Let's begin with our starting design, an antibody Fv modelled against superoxide reductase from Pyrococcus furiosus, with loops from both VH and VL resting on the target. Every structure and outcome we discuss is computed, and none comes from an experiment.

Here is the target: MISETIRSGDWKGEKHVPVIEYEREGELVKVKVQVGKEIPHPNTTEHHIRYIELYFLPEGENFVYQVGRVEFTAHGESVNGPNTSDVYTEPIAYFVLKTKKKGKLYALSYCNIHGLWENEVTLE

And here is the starting design: VH: QVQLVQSGAEVKKPGASVKVSCKASGYTFTDYPIHWVRQAPGQGLEWMGYIYAKNDKTKYNEKFKGKATMTSDTSASTAYMELSSLRSDDTAVYYCARESDLDDGMEYWGQGTTVTVSS VL: DIVMTQSPSTLSASVGDRVTITCKASQSIRNDLAWYQQKPGKAPKLLISDGNALISGVPSRFSGSGSGTEFTLTISSLQPDDFATYFCQQIKSPPLTFGQGTKLEIK

Co-folded model of the target and the binder:
Amino acid sequence: MISETIRSGDWKGEKHVPVIEYEREGELVKVKVQVGKEIPHPNTTEHHIRYIELYFLPEGENFVYQVGRVEFTAHGESVNGPNTSDVYTEPIAYFVLKTKKKGKLYALSYCNIHGLWENEVTLE
Amino acid sequence: QVQLVQSGAEVKKPGASVKVSCKASGYTFTDYPIHWVRQAPGQGLEWMGYIYAKNDKTKYNEKFKGKATMTSDTSASTAYMELSSLRSDDTAVYYCARESDLDDGMEYWGQGTTVTVSS
Amino acid sequence: DIVMTQSPSTLSASVGDRVTITCKASQSIRNDLAWYQQKPGKAPKLLISDGNALISGVPSRFSGSGSGTEFTLTISSLQPDDFATYFCQQIKSPPLTFGQGTKLEIK
Repeated sequence: MISETIRSGDWKGEKHVPVIEYEREGELVKVKVQVGKEIPHPNTTEHHIRYIELYFLPEGENFVYQVGRVEFTAHGESVNGPNTSDVYTEPIAYFVLKTKKKGKLYALSYCNIHGLWENEVTLE
Repeated sequence: QVQLVQSGAEVKKPGASVKVSCKASGYTFTDYPIHWVRQAPGQGLEWMGYIYAKNDKTKYNEKFKGKATMTSDTSASTAYMELSSLRSDDTAVYYCARESDLDDGMEYWGQGTTVTVSS
Repeated sequence: DIVMTQSPSTLSASVGDRVTITCKASQSIRNDLAWYQQKPGKAPKLLISDGNALISGVPSRFSGSGSGTEFTLTISSLQPDDFATYFCQQIKSPPLTFGQGTKLEIK
């Protein structure tokens, strides 16, 4: 099952785990999700974070809602070859959801070399 | 092309301190942590911790907290490890190391620095 | 802390022999294991990453297998250059612990 391949919270995790931070502003919940907060992940044509997905599971419910997905698409490639553009998409994503509910925020990130990584925080 | 070059052997008395250096070349120093590994005479390897020079983030093996202090000088592409309050059982070879480009094990090693603590 | 236990501690063998060294983790490390060779007076040399991925320039007689808690390093036909001490290391979570080592000696 793919769930058996998803990693979290370890040495490689410090570079890969999507770190979730949020604040409530009225009815809006502003969420920042980033990979490589403590220890930066490489960002080269050959080795990078491709995307972050964010999900919300309301307290007492059985199924998640997808809040969004951000793909990180520029990794230094150009007509002059790999790592020549000086244009790199940083693995930082921002989401806004409107909810009064409490629950769990789940993030999923993907490294093109090291696969799928997850993290969670409680939305109070 | 990646090279880690360490400072030379040290002989110290109990109670002194020592600072070992590890100069990096052939890559962007701030892109990878420098790990420190100890090997006491005749036996195995012990992971001591790492320093990440870009933000001075450190992680220590609990065994070496209070004994070892890791620092770096980004302008010199150099990591340092200071050992304090030396005892005879601190006698060892100390290595610095960097992971492979794919973060899949310690591919690059310094030559080692022998620290001898004699009474 | 994840404890890495190697066996045997010492192994006597002859050139041409097939040898196997075992490394056991105290909890699952998936495939986050590296193997190193160390000769006297020298730094360790990385042989295998991710439990089974051979490092460029390492002879193909070296191979790794296993996942989870049990891993093996195999040398299919021992050469004179292979007499050394071998270490495993888990790279899943700090402290990034090593096995105690296996000394491979000429018989």

Numbering is sequential along each chain. Antibody residues carry a VH or VL label, and unlabelled residues belong to the target.

Notice first the target's Trp11, surrounded by VH His35, VH Tyr50, VH Glu99, VL Pro94 and VL Leu96. Antibody aspartates form salt bridges with Arg7, Lys12 and Lys15. CDR-H2 lies along Glu38, Ile39 and Pro40, while CDR-H3 reaches His47, Ile113 and His114. We compare each candidate with the parent sequence, meaning the best design so far.

## Candidate 1

VH L102Q + VL D32Y is predicted to be damaging. In the parent sequence, VH Leu102 rests against Ile113, and VL Asp32 pairs with Arg7 and Lys12. Losing that negative charge could be costly, but the candidate cannot be placed reliably, so we cannot assign blame. We keep the starting design.

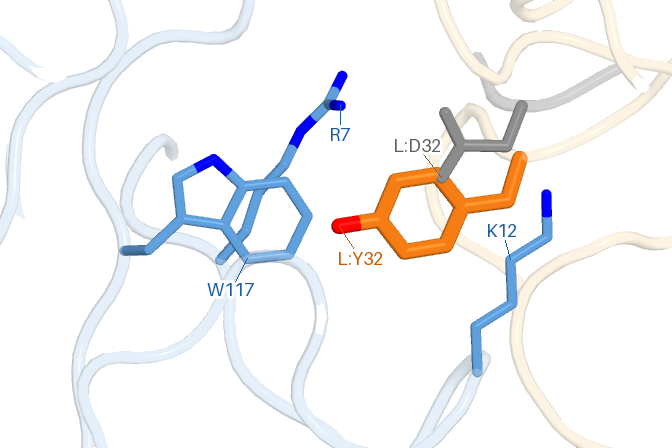
VL D32Y near Arg7, Lys12 and Trp117, with the old side chain gray, the new one orange and target residues blue. Dashes in these pictures mark polar contacts in a single prediction; a bond that most other predictions lack is treated as absent in the text.

## Candidate 2

VL G51A + VL K92Y is predicted to be advantageous. VL position 51 makes no consistent target contact before or after. VL Tyr92, like the lysine it replaces, lies against Asp10 and shares a backbone hydrogen bond with Trp11. These contacts don't explain the gain, but both substitutions enter the parent sequence.

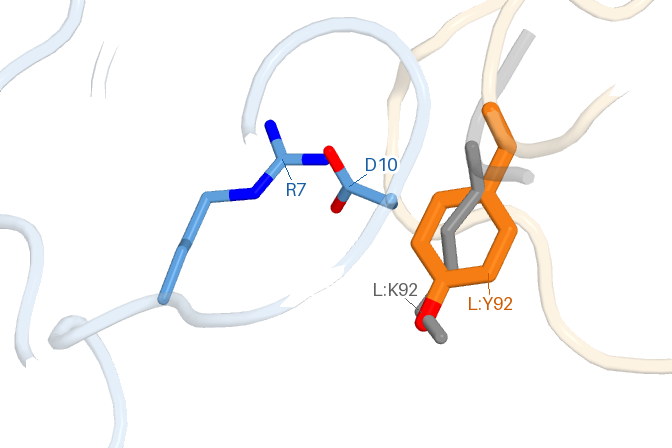
VL K92Y beside Arg7 and Asp10.

## Candidate 3

For VH D31L + VH D101Y + VH L102S + VH D103N, the predicted effect is severely damaging. In the parent sequence, VH Asp31 grazes Pro40, the backbones of VH Asp101 and VH Leu102 bond to His47 and His114, and VH Asp103 pairs with Lys15. No dependable pose emerges afterwards. Removing three acids and a hydrophobic contact may undermine CDR-H3's fit, and we carry none of this forward.

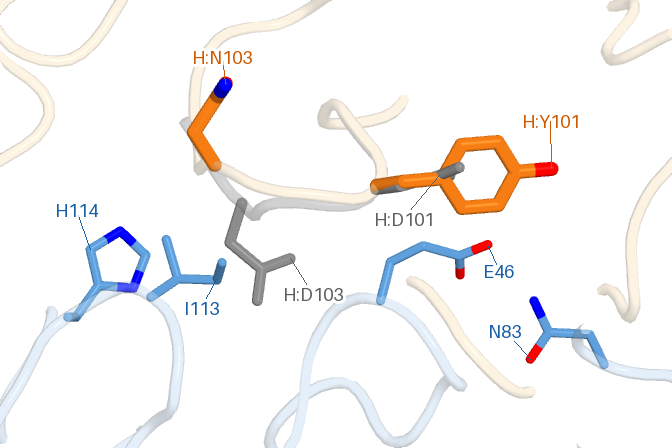
VH D103N + VH D101Y near Glu46, Asn83, Ile113 and His114, with the old binder overlaid on the new pose.

## Candidate 4

VH E99M + VH L102Q is predicted to be tolerated, with no clear change, so the parent sequence stays. Methionine still touches Trp11 but gives up the salt bridge to Lys15. Glutamine keeps the Ile113 contact and the backbone bond to His114. Seeing it accepted here makes VL D32Y the likelier culprit in our first candidate.

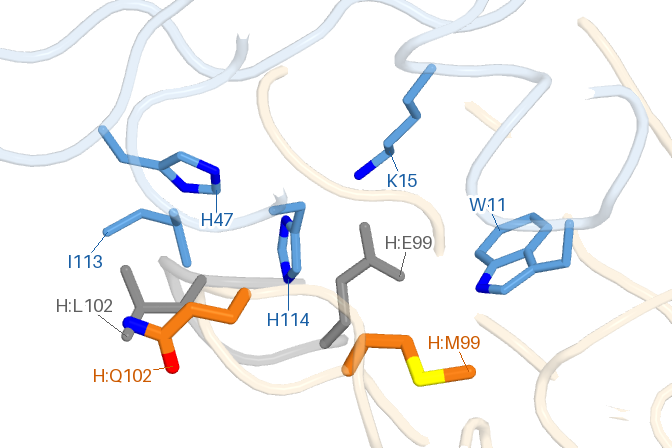
VH L102Q + VH E99M among Trp11, Lys15, His47, Ile113 and His114.

## Candidate 5

Next, VH L102Y + VL I91T comes out as tolerated in the prediction, without a gain. Tyrosine retains leucine's contacts and extends to Glu46, while threonine only brushes Trp11. Elsewhere, new contacts with Pro40 and Lys12 may be offset by losses at Trp11, Glu14 and Lys15. Neither substitution is kept.

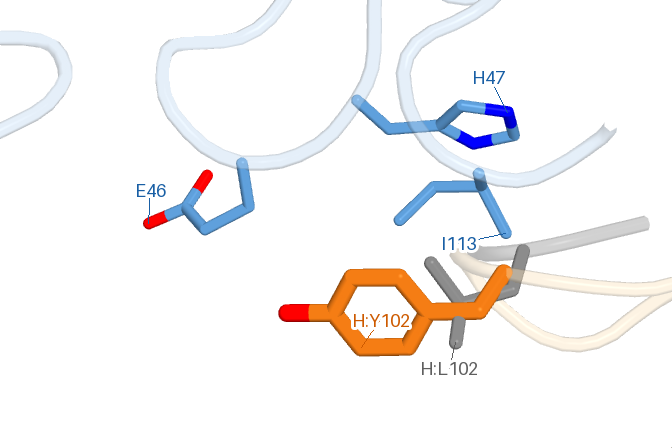
VH L102Y with Glu46, His47 and Ile113.

## Candidate 6

VL R30Y + VL Y92K is predicted to be neutral. VL Tyr30 stays against Arg7, removing a meeting of positive charges but losing a hydrogen bond to the Glu4 backbone. The restored VL Lys92 forms a salt bridge with Asp10. These exchanges may balance out, and the parent sequence stands.

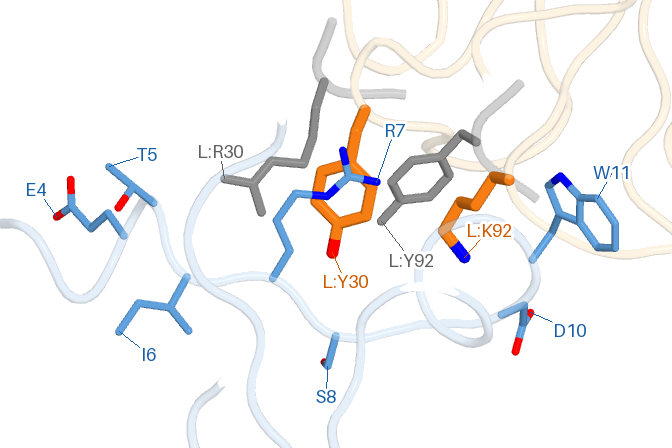
VL Y92K + VL R30Y near Glu4, Arg7, Asp10 and Trp11.

## Candidate 7

With VH Y52L + VH K54R, we have a pair predicted to be advantageous. Leucine covers Ile39 and Pro40 as tyrosine did, and arginine reaches Pro40, where lysine had no lasting contact. This nonpolar patch plausibly suits both leucine and the hydrocarbon stretch of arginine. We cannot separate their contributions, and both join the parent sequence.

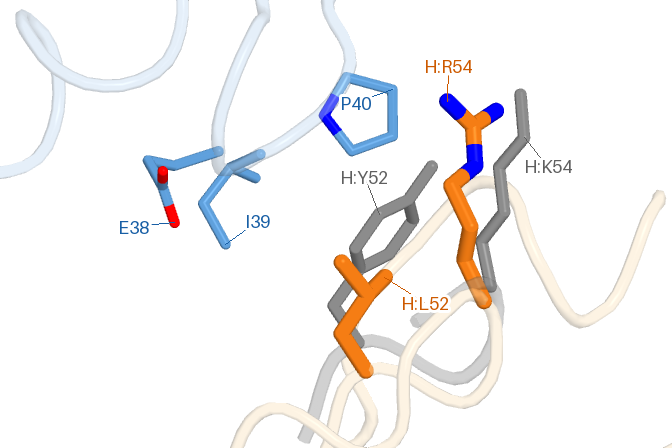
VH Y52L + VH K54R along Glu38, Ile39 and Pro40.

## Candidate 8

VH D31E + VH R54K is predicted to be tolerated, level with the parent sequence, which we retain. The longer glutamate settles against Pro40, which aspartate only skimmed, and lysine now touches Pro40 as arginine did. That hints that VH Leu52 mattered more in the previous gain, although the glutamate could be compensating.

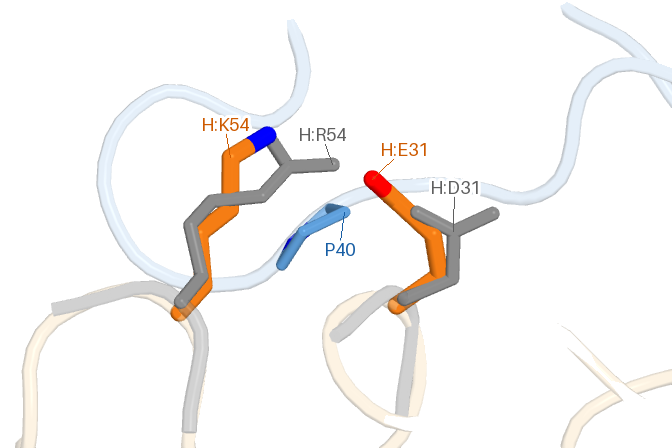
VH R54K + VH D31E around Pro40.

## Candidate 9

The pair VL D32E + VL Y92D is predicted to be damaging. Glutamate keeps the Arg7 salt bridge and adds one to Lys12, but remains close to Asp10. The new aspartate puts another negative charge beside Asp10, where tyrosine had rested. Repulsion is a reasonable explanation, and VH Glu99 also loses its hydrogen bond to Trp11. We discard the pair.

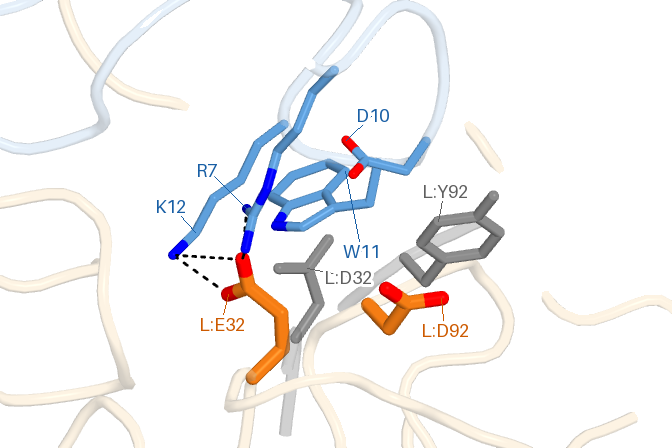
VL D32E + VL Y92D with Arg7, Asp10, Trp11 and Lys12.

## Candidate 10

VH D104N + VL S93K makes little predicted difference. Asparagine leans on Lys12, which the aspartate hardly reaches in this parent sequence, and lysine stays peripheral, much like serine. Contacts shift elsewhere, including loss of the salt bridge between VH Asp103 and Lys15. We adopt neither substitution.

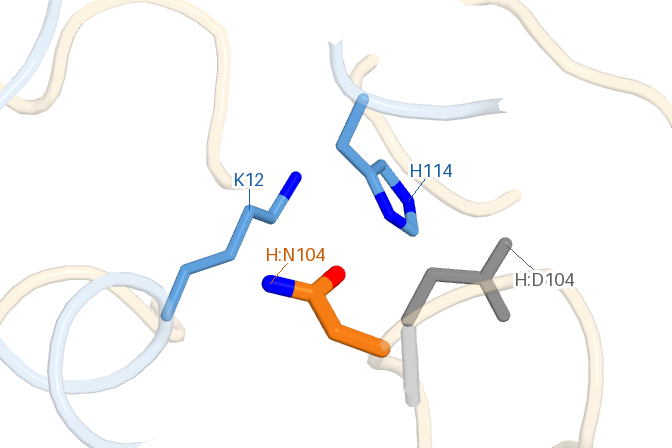
VH D104N near Lys12 and His114.

## Candidate 11

VH L102F + VH D104Q is predicted to be tolerated, with no net benefit. Like tyrosine earlier, phenylalanine adds Glu46 to the His47 and Ile113 contacts. Glutamine loses the aspartate's faint contacts, and VH Glu99 lets go of Trp11, perhaps cancelling any benefit from the ring. The parent sequence is unchanged.

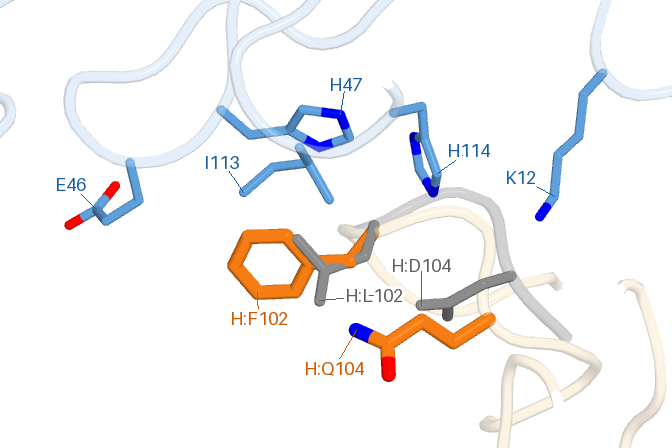
VH L102F + VH D104Q among Lys12, Glu46, His47, Ile113 and His114.

## Candidate 12

Together, VH T28D + VH L102F + VL Y92K + VL S93K are predicted to be neutral. VH position 28 has no stable target contact either way. Phenylalanine again reaches Glu46, and both lysines touch Asp10, with VL Lys92 forming a salt bridge. The chemistry looks complementary, yet it brings no clear gain, so we set this candidate aside.

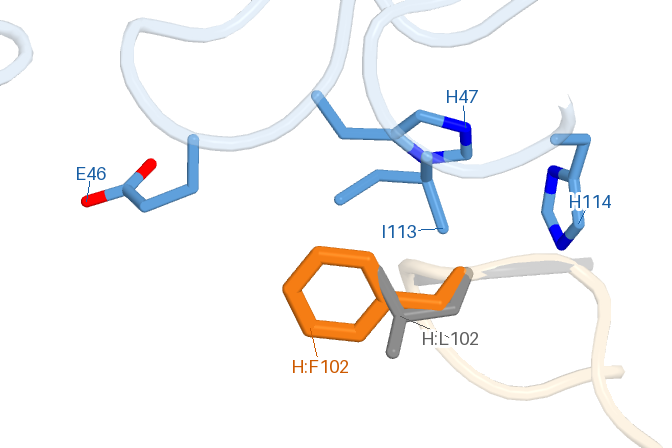
VH L102F beside Glu46, His47, Ile113 and His114.

## Candidate 13

VH L102F + VL Y92K + VL S93K + VL P94L is predicted to be slightly advantageous. Phenylalanine adds its Glu46 contact, VL Lys92 pairs with Asp10 while sitting near the positive Arg7, and VL Lys93 only grazes Trp11. VL Leu94 takes over proline's contact with Trp11.

Comparison with the previous candidate points toward that leucine, which may fit the indole better or relax the loop. However, VH T28D is also absent, so the comparison is imperfect. All four substitutions go forward.

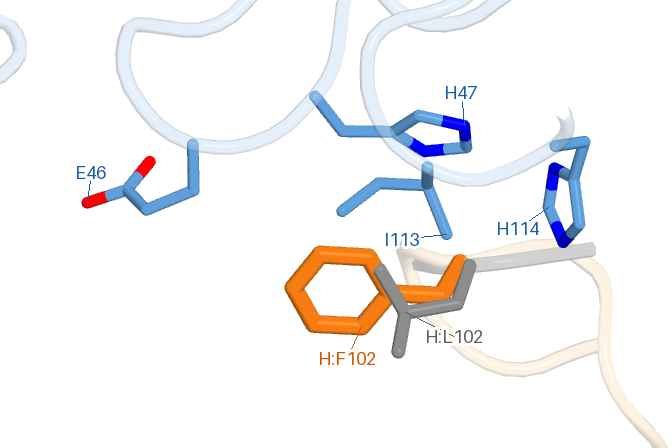
VH L102F with Glu46, His47, Ile113 and His114.

## Candidate 14

VH D31E + VH Y32W is predicted to be tolerated, with essentially no change. The acid remains at the edge of Pro40, and tryptophan lies on Pro42 as tyrosine did. A larger ring seems to add little here, and we keep the parent sequence.

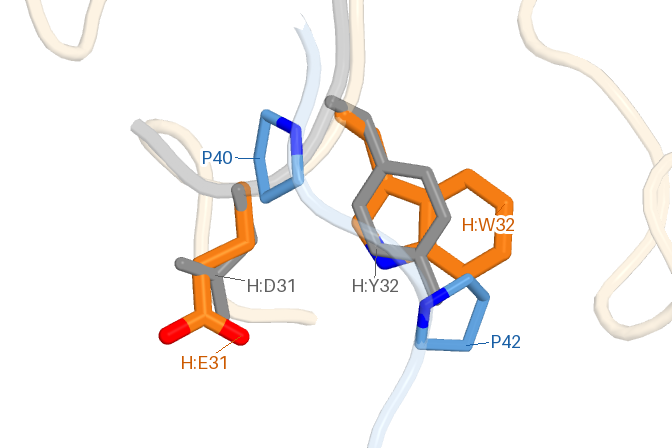
VH Y32W + VH D31E near Pro40 and Pro42.

## What the target wants

Our best design is candidate 13, which differs from the start by VH Y52L + VH K54R + VH L102F + VL G51A + VL S93K + VL P94L. It is predicted to be far better than the starting design, with moderate confidence in its modelled interface.

Here is its sequence: VH: QVQLVQSGAEVKKPGASVKVSCKASGYTFTDYPIHWVRQAPGQGLEWMGYILARNDKTKYNEKFKGKATMTSDTSASTAYMELSSLRSDDTAVYYCARESDFDDGMEYWGQGTTVTVSS VL: DIVMTQSPSTLSASVGDRVTITCKASQSIRNDLAWYQQKPGKAPKLLISDANALISGVPSRFSGSGSGTEFTLTISSLQPDDFATYFCQQIKKLPLTFGQGTKLEIK

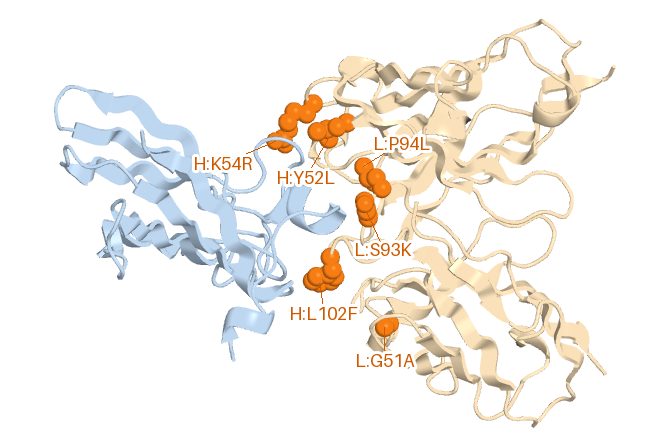
The whole final complex, with the target pale blue, the binder pale orange and side chains that differ from the start as orange spheres.

So what should we take away? The predictions favor an aromatic and aliphatic pocket for Trp11, built from VH His35, VH Tyr50, VL Leu94 and VL Leu96, with VH Glu99 alongside. Over Ile39 and Pro40, they favor VH Leu52, accompanied by arginine or lysine at VH position 54.

They also favor keeping the backbone bonds from CDR-H3 to His47 and His114. VH position 102 accepts leucine, glutamine, tyrosine or phenylalanine, which suggests that backbone placement matters more there than any particular side chain.

Finally, charge appears to work locally. VL Asp32, VL Asp50, VH Asp103 and VH Asp104 meet the target's Arg7, Lys12 and Lys15, although VH position 104 also accepts amides. Beside Asp10, VL position 92 takes lysine or tyrosine. Bearing in mind that every substitution came with others, the predictions argue against an acid at VL position 92, a bulky ring at VL position 32, and stripping several acids from CDR-H3 while shrinking VH residue 102.